# Side-chain edits to a minibinder against YbgF

The target is the Tol-pal system protein YbgF from a Gemmatimonadota bacterium.

Target sequence: MDTSRGGAGVPVGPSGNPAGPGPEQMYDLAYQQYRASRYGTARLGFREFLRLFPTNERAPDALYFIGESLAGENADSAAAVYQQVVKTYPTSPRAPAALYKLGFLAEQRGNKAGARTYYARVIADYPRAPEANLARDKLQRLGR

Starting binder sequence: MTPEERQKVADRKELKVLIKEANDLGLHKFAKSVKDLMNGTDDAGKLAQLVALSKMVIAHKKAQ

Modelled complex:
């Protein structure tokens, strides 16, 4: 059997789509591009994933990695995407991660006041997330 | 020509076909993005991955 896992009925690939690739294969392709630092192709792949599978459990991850793939190229665009993660997926573990990244981006740009605001929001809105501990440490180092 | 250079030529040729096919299916925004990325790179890995992504998106559209 070429790529199928056997069975006489409708073959089920890794994505579960009987006629073509599904969300898992498309997500993995984009993630492989991100890991290879091919950020343009990674962003295209994640954006197509989000367009085709908007309710998939990986949707918050896909949007988050679009932000990550922009962070070294265009901080304003990365910040906008991280804000979208927090707004669109507030209950996802990626929400406190994105909010923390907003604080980190502000800090890298010399905006201490903005960084403190973002880190305080991580603590206030996501007190049990691992990022809340990191945000507390950051606030101490920024000298409140 | 090196094998990598031959593969890049082949991938660009295939991408032009896939771009046309995507446009024929109404995926105009996607096709433009692929074209822009293809024209903006000479990296063999990026070209190969654009081929793979384009085939997956087209296959998904055809399955609808």

All structures are computer models, and the effects on binding are predicted from them rather than measured.

## Step 1: G45Q

Binder G45, in helix 3, only grazes target Q33 and R38. With glutamine here, predicted binding is essentially unchanged, and the starting design stays. The new side chain merely brushes target R38. Elsewhere, binder H60 gains a contact with target P21, while binder D43 loses a salt bridge and binder L50 and A52 lose packing.

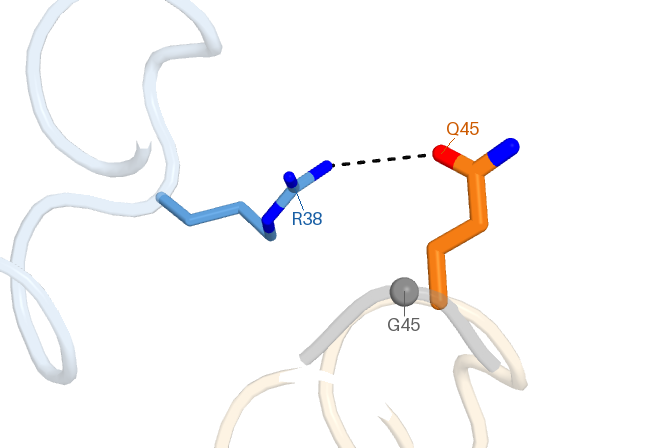
Binder edit G45Q beside target R38, with the old side chain gray, the new one orange and the target blue. Throughout, dashed lines are the polar contacts of just the one model drawn; the text goes by what most predictions agree on, which may be fewer bonds.

## Step 2: M56W

Tryptophan replaces binder M56, a helix 3 residue lying against target P21, Q25, M26 and L29. Predicted binding is much weaker, so methionine stays. The variant cannot be placed reliably on the target. A rigid, bulky ring may be unable to fit where the flexible methionine does.

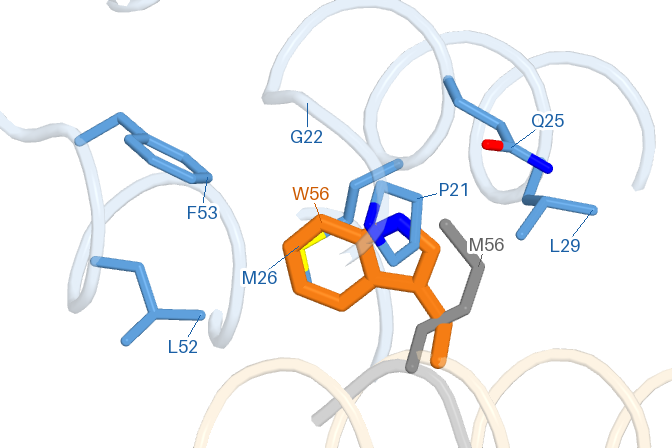
M56W among target residues including P21, Q25, M26 and L29.

## Step 3: L37V

In helix 2, binder L37 rests on target G40, T41 and L44. Shortened to valine, it gives a design that is predicted to bind worse and is dropped. The modelled pose is uncertain, so valine's shorter reach and poorer fit to a helix are only possible explanations.

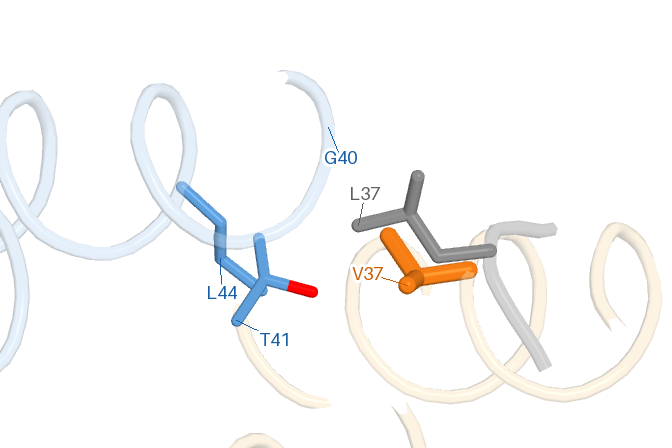
L37V with target G40, T41 and L44.

## Step 4: F30H

Binder F30, in helix 2, lies against target L44 and E48 and is changed to histidine. Predicted affinity rises sharply, making this the best design so far.

H30 gives up the contact with target L44 but still packs against target E48 and now hydrogen-bonds to it. A polar ring that can donate a hydrogen bond probably suits this carboxylate better than a purely hydrophobic one. Binder Q49 also trades its hydrogen bond to target Q33 for packing against target L29, and binder L53 shifts from target L29 to M26.

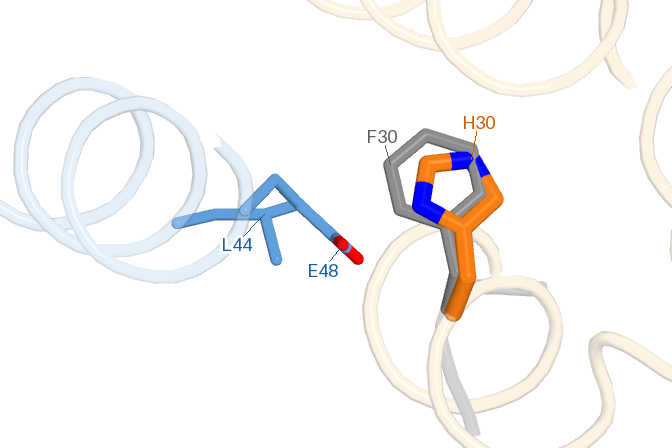
F30H with target L44 and E48.

## Step 5: K46D

This edit reverses the charge of binder K46, which contacts target R38 and T41 from helix 3. Predicted binding is improved, and K46D is carried forward with F30H. The aspartate stays against target R38 and forms a hydrogen bond to target T41. Both that bond and a negative charge in place of a positive one beside the arginine are likely to help.

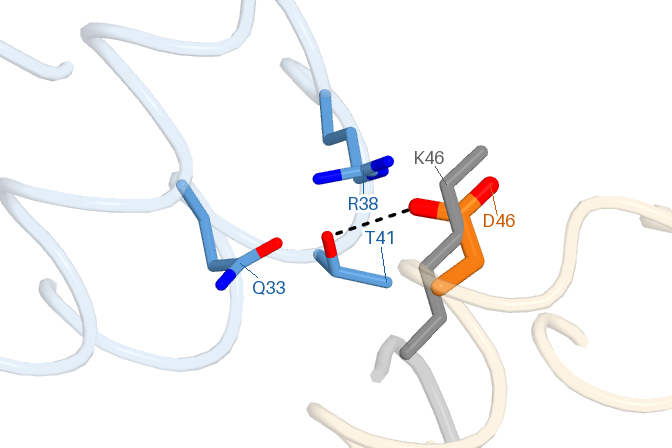
K46D with target Q33, R38 and T41.

## Step 6: L50V

Binder L50, which meets target T41 from helix 3, is trimmed to valine. The variant comes out far behind in the prediction and is set aside. V50 hardly reaches target T41, and binder S33 loses contact with target L44. Leucine's length seems necessary to keep this part of the interface closed.

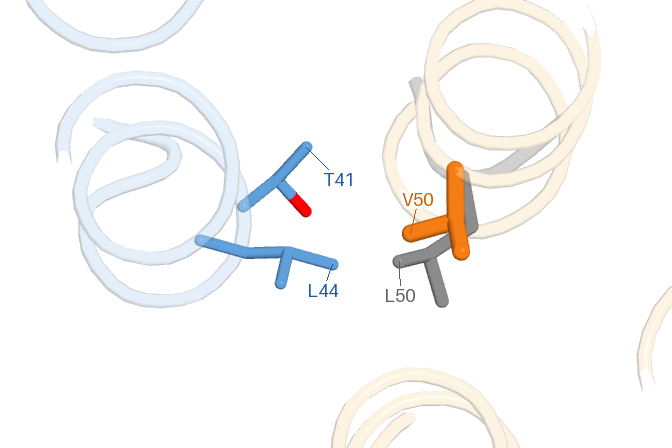
L50V with target T41 and L44.

## Step 7: L53V

Valine takes the place of binder L53, a helix 3 residue touching target M26, L44 and G45. Predicted binding is reduced, and leucine is retained. V53 contacts target G45 and E48 but not M26 or L44, and binder S33 and A52 also lose packing. The smaller side chain probably underfills a hydrophobic site.

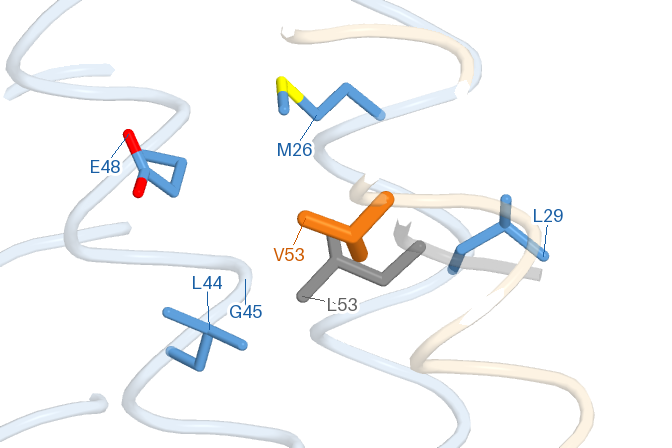
L53V with target M26, L29, L44, G45 and E48.

## Step 8: L27F

Binder L27, a loop residue in glancing contact with target R51, becomes phenylalanine. Predicted affinity falls steeply, and the edit is discarded. The ring does settle against target R51, but binder D46 loses its hydrogen bond to target T41, and binder L50 and A52 lose packing. Making room for the ring may displace helix 3.

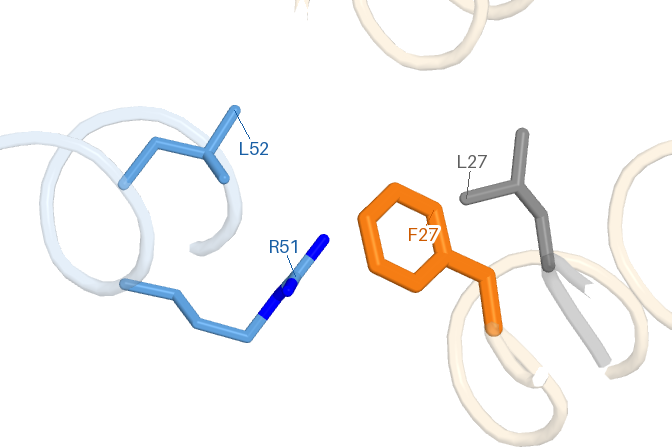
L27F with target R51 and L52.

## Step 9: D43R

Arginine replaces binder D43, a loop residue that forms a salt bridge with target R38. The design is predicted to bind far worse, so aspartate stays. Two positive charges now sit close together, and their repulsion is the likely cause. Binder D46 also loses its packing against target R38 and its hydrogen bond to target T41. A new contact between binder A63 and target A19 does not compensate.

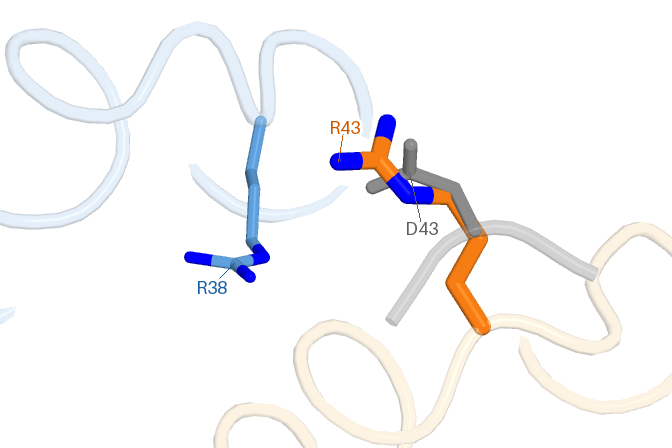
D43R with target R38.

## Step 10: L50E

Binder L50, packed against target T41, is changed to glutamate. Predicted binding is much weaker, and the edit is not kept. No dependable pose emerges, leaving the new contacts unknown. Burying a charge could be costly, and together with L50V the result suggests a need for a nonpolar side chain of leucine's size.

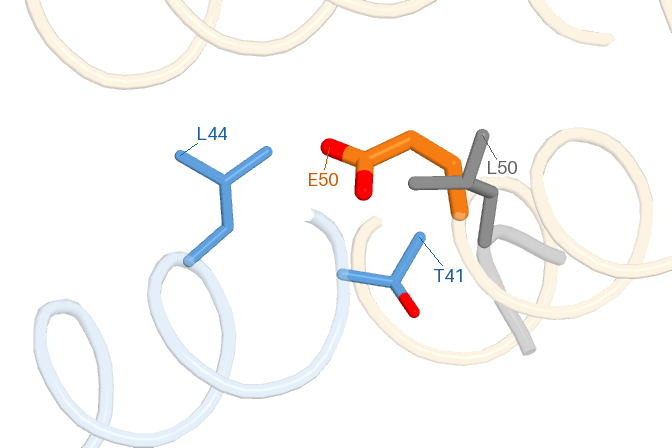
L50E with target T41 and L44.

## Step 11: L53F

Binder L53, in contact with target M26, L44 and G45, is enlarged to phenylalanine. This comes out behind the best design so far in the prediction and is dropped. The ring keeps target G45 but otherwise turns to target L29, A30, Q33 and T41, while binder S33, L50 and A52 lose packing. Like valine, it leaves target M26 and L44, which suggests that shape matters more here than bulk.

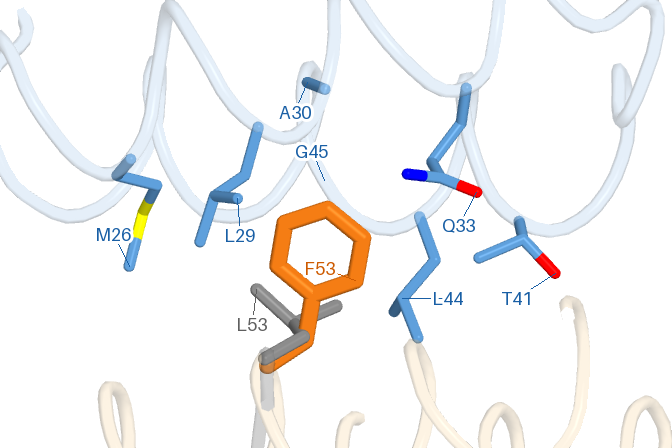
L53F with target M26, L29, A30, Q33, T41, L44 and G45.

## Step 12: V57L

In helix 3, binder V57 sits against target E48. With leucine in its place, predicted binding is greatly reduced, and valine stays. L57 touches the same target residue, so the contacts do not explain the loss.

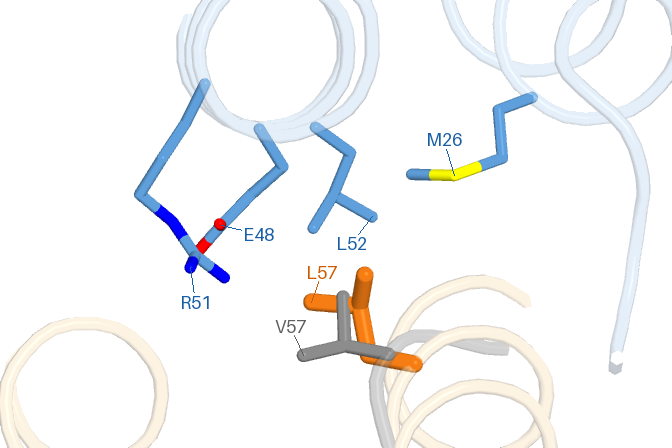
V57L with target M26, E48, R51 and L52.

## Step 13: A59P

Proline replaces binder A59, which touches target P21 from late in helix 3. Predicted affinity falls markedly, and the edit is rejected. P59 makes no lasting contact with the target, binder D46 loses its hydrogen bond to target T41, and binder L50 and A52 lose packing. Proline cannot donate a backbone hydrogen bond and probably distorts the helix that carries all these residues.

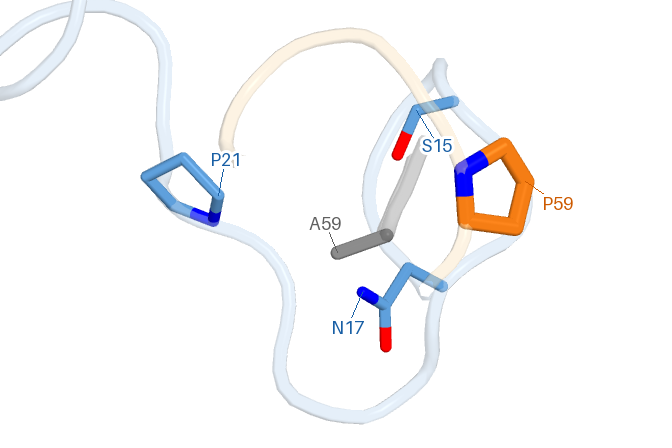
A59P with target S15, N17 and P21.

## Step 14: D46Q

Binder D46, which lies against target R38 and hydrogen-bonds to target T41, becomes glutamine. The variant is predicted to bind worse and is not carried forward. Q46 touches both target residues but lacks the hydrogen bond and the negative charge, as the original lysine did. Packing alone appears to be worth less here.

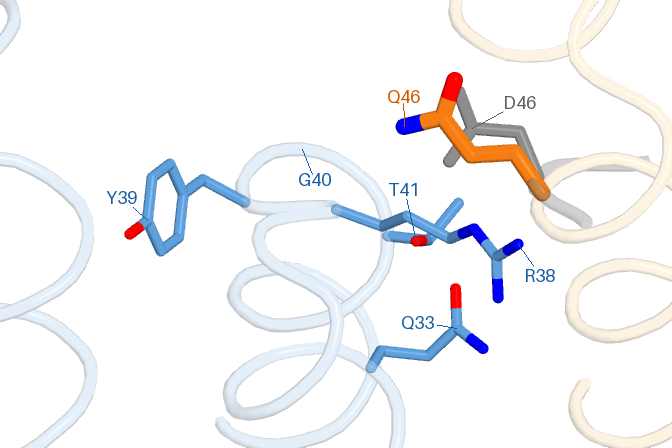
D46Q with target Q33, R38, Y39, G40 and T41.

## Step 15: D46M

Methionine is substituted for the same binder aspartate, the partner of target R38 and T41. Predicted binding is far weaker, so D46 remains. M46 lies against target G40 and T41, with no hydrogen bond and no packing against target R38. Binder L50 loses target T41, although binder A63 gains target A19. A hydrophobic side chain seems poorly suited to this polar patch.

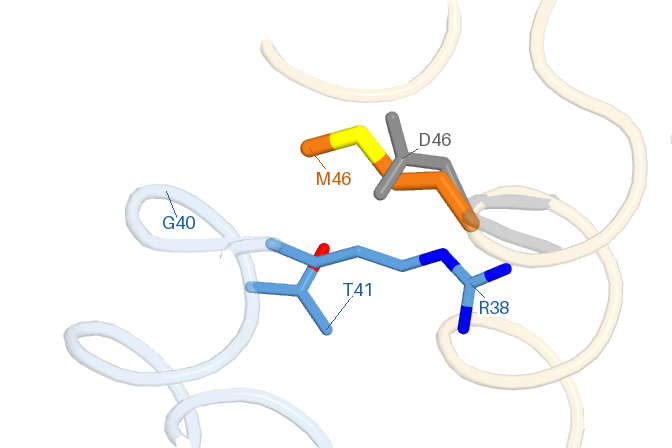
D46M with target R38, G40 and T41, the old binder overlaid on the new pose.

## Step 16: L37R

In the best design so far, binder L37 contacts target G40 and L44. Changing it to arginine reduces predicted binding, and leucine is kept. R37 preserves both contacts and adds a hydrogen bond to target T41, so contacts alone do not account for the result. The cost of partly burying a charge may outweigh the new bond.

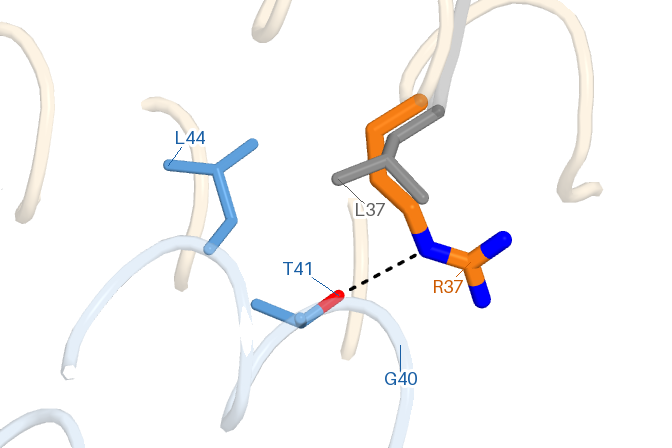
L37R with target G40, T41 and L44.

## Step 17: Q49F

Binder Q49, in helix 3, touches target L29 and Q33 and is changed to phenylalanine. The variant comes out ahead in the prediction and becomes the best design so far.

F49 keeps both contacts and extends to target A30, T41 and G45. Binder D43 now also packs against target R38 and binder D46 gains a hydrogen bond to target Q33, while binder A52 loses target L29. The ring probably fills a hollow above the small target residues A30 and G45. L53F reached the same patch, but from position 49 the ring gets there with binder L50 and L53 still packed.

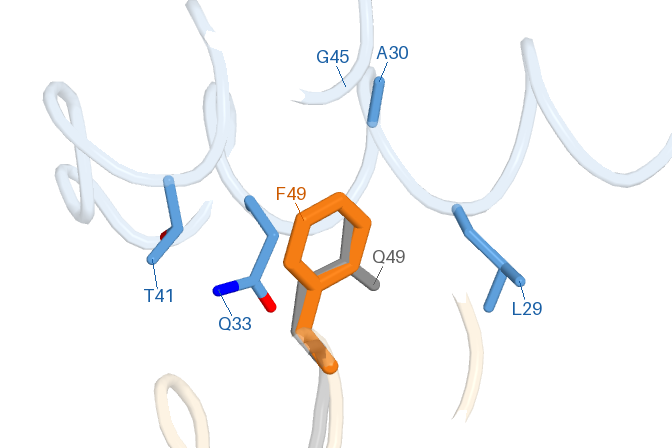
Q49F with target L29, A30, Q33, T41 and G45, the old binder overlaid on the new pose.

## Step 18: Q7Y

Tyrosine replaces binder Q7, a helix 1 residue with no consistent target contact. Predicted binding is about the same, and the edit is not adopted. Y7 only skims target R5, probably too lightly to matter.

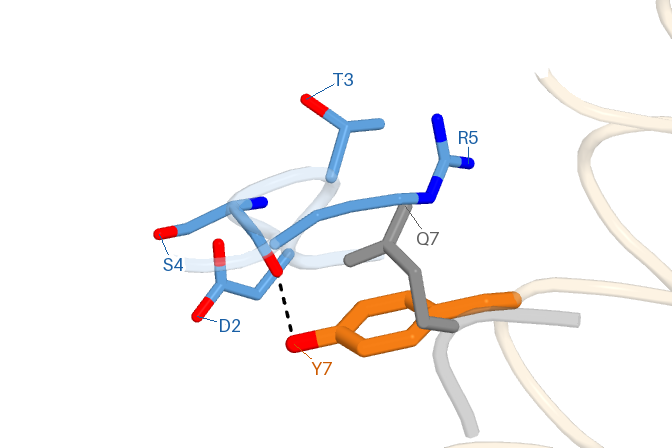
Q7Y with target D2, T3, S4 and R5.

## The final design and what the target favors

The best design overall carries F30H, K46D and Q49F. It is predicted to bind far better than the starting design, and its interface is modelled with confidence.

Final binder sequence: MTPEERQKVADRKELKVLIKEANDLGLHKHAKSVKDLMNGTDDAGDLAFLVALSKMVIAHKKAQ

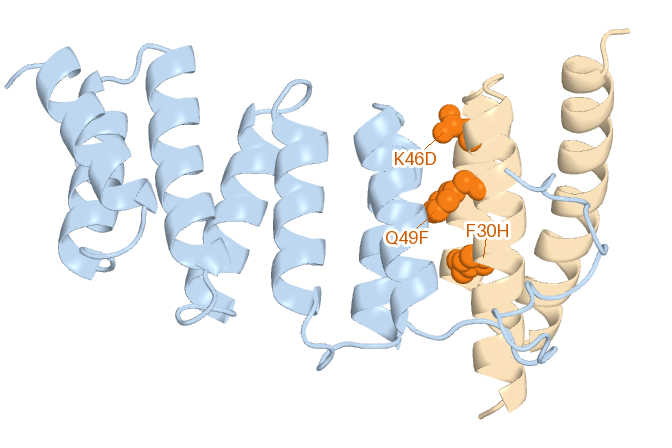
The final complex, with the target pale blue, the binder pale orange and the side chains that differ from the start as orange spheres.

The predictions favor a closely fitted hydrophobic face on binder helix 3. An aromatic ring at position 49 covers target L29, A30 and G45, leucine at 50 meets target T41, and leucine at 53 spans target M26, L44 and G45. A flexible methionine at 56 lies against target P21, Q25, M26 and L29, and a compact valine at 57 meets target E48. From helix 2, leucine at 37 covers target G40, T41 and L44. Binder S33 and H60 also make contact but are untested.

At the polar edges, the predictions favor complementary chemistry: aspartates at binder positions 43 and 46 near target R38, with D46 hydrogen-bonding to target Q33 and T41. Histidine is preferred to phenylalanine at binder position 30, although its hydrogen bond to target E48 is not among the final model's contacts.

The predictions disfavor positive charge near target R38, charged or shorter side chains at binder positions 37 and 50, resizing binder L53, extra bulk at binder positions 27, 56 and 57, and proline at binder position 59. A new contact can still accompany weaker predicted binding, especially when established contacts are lost.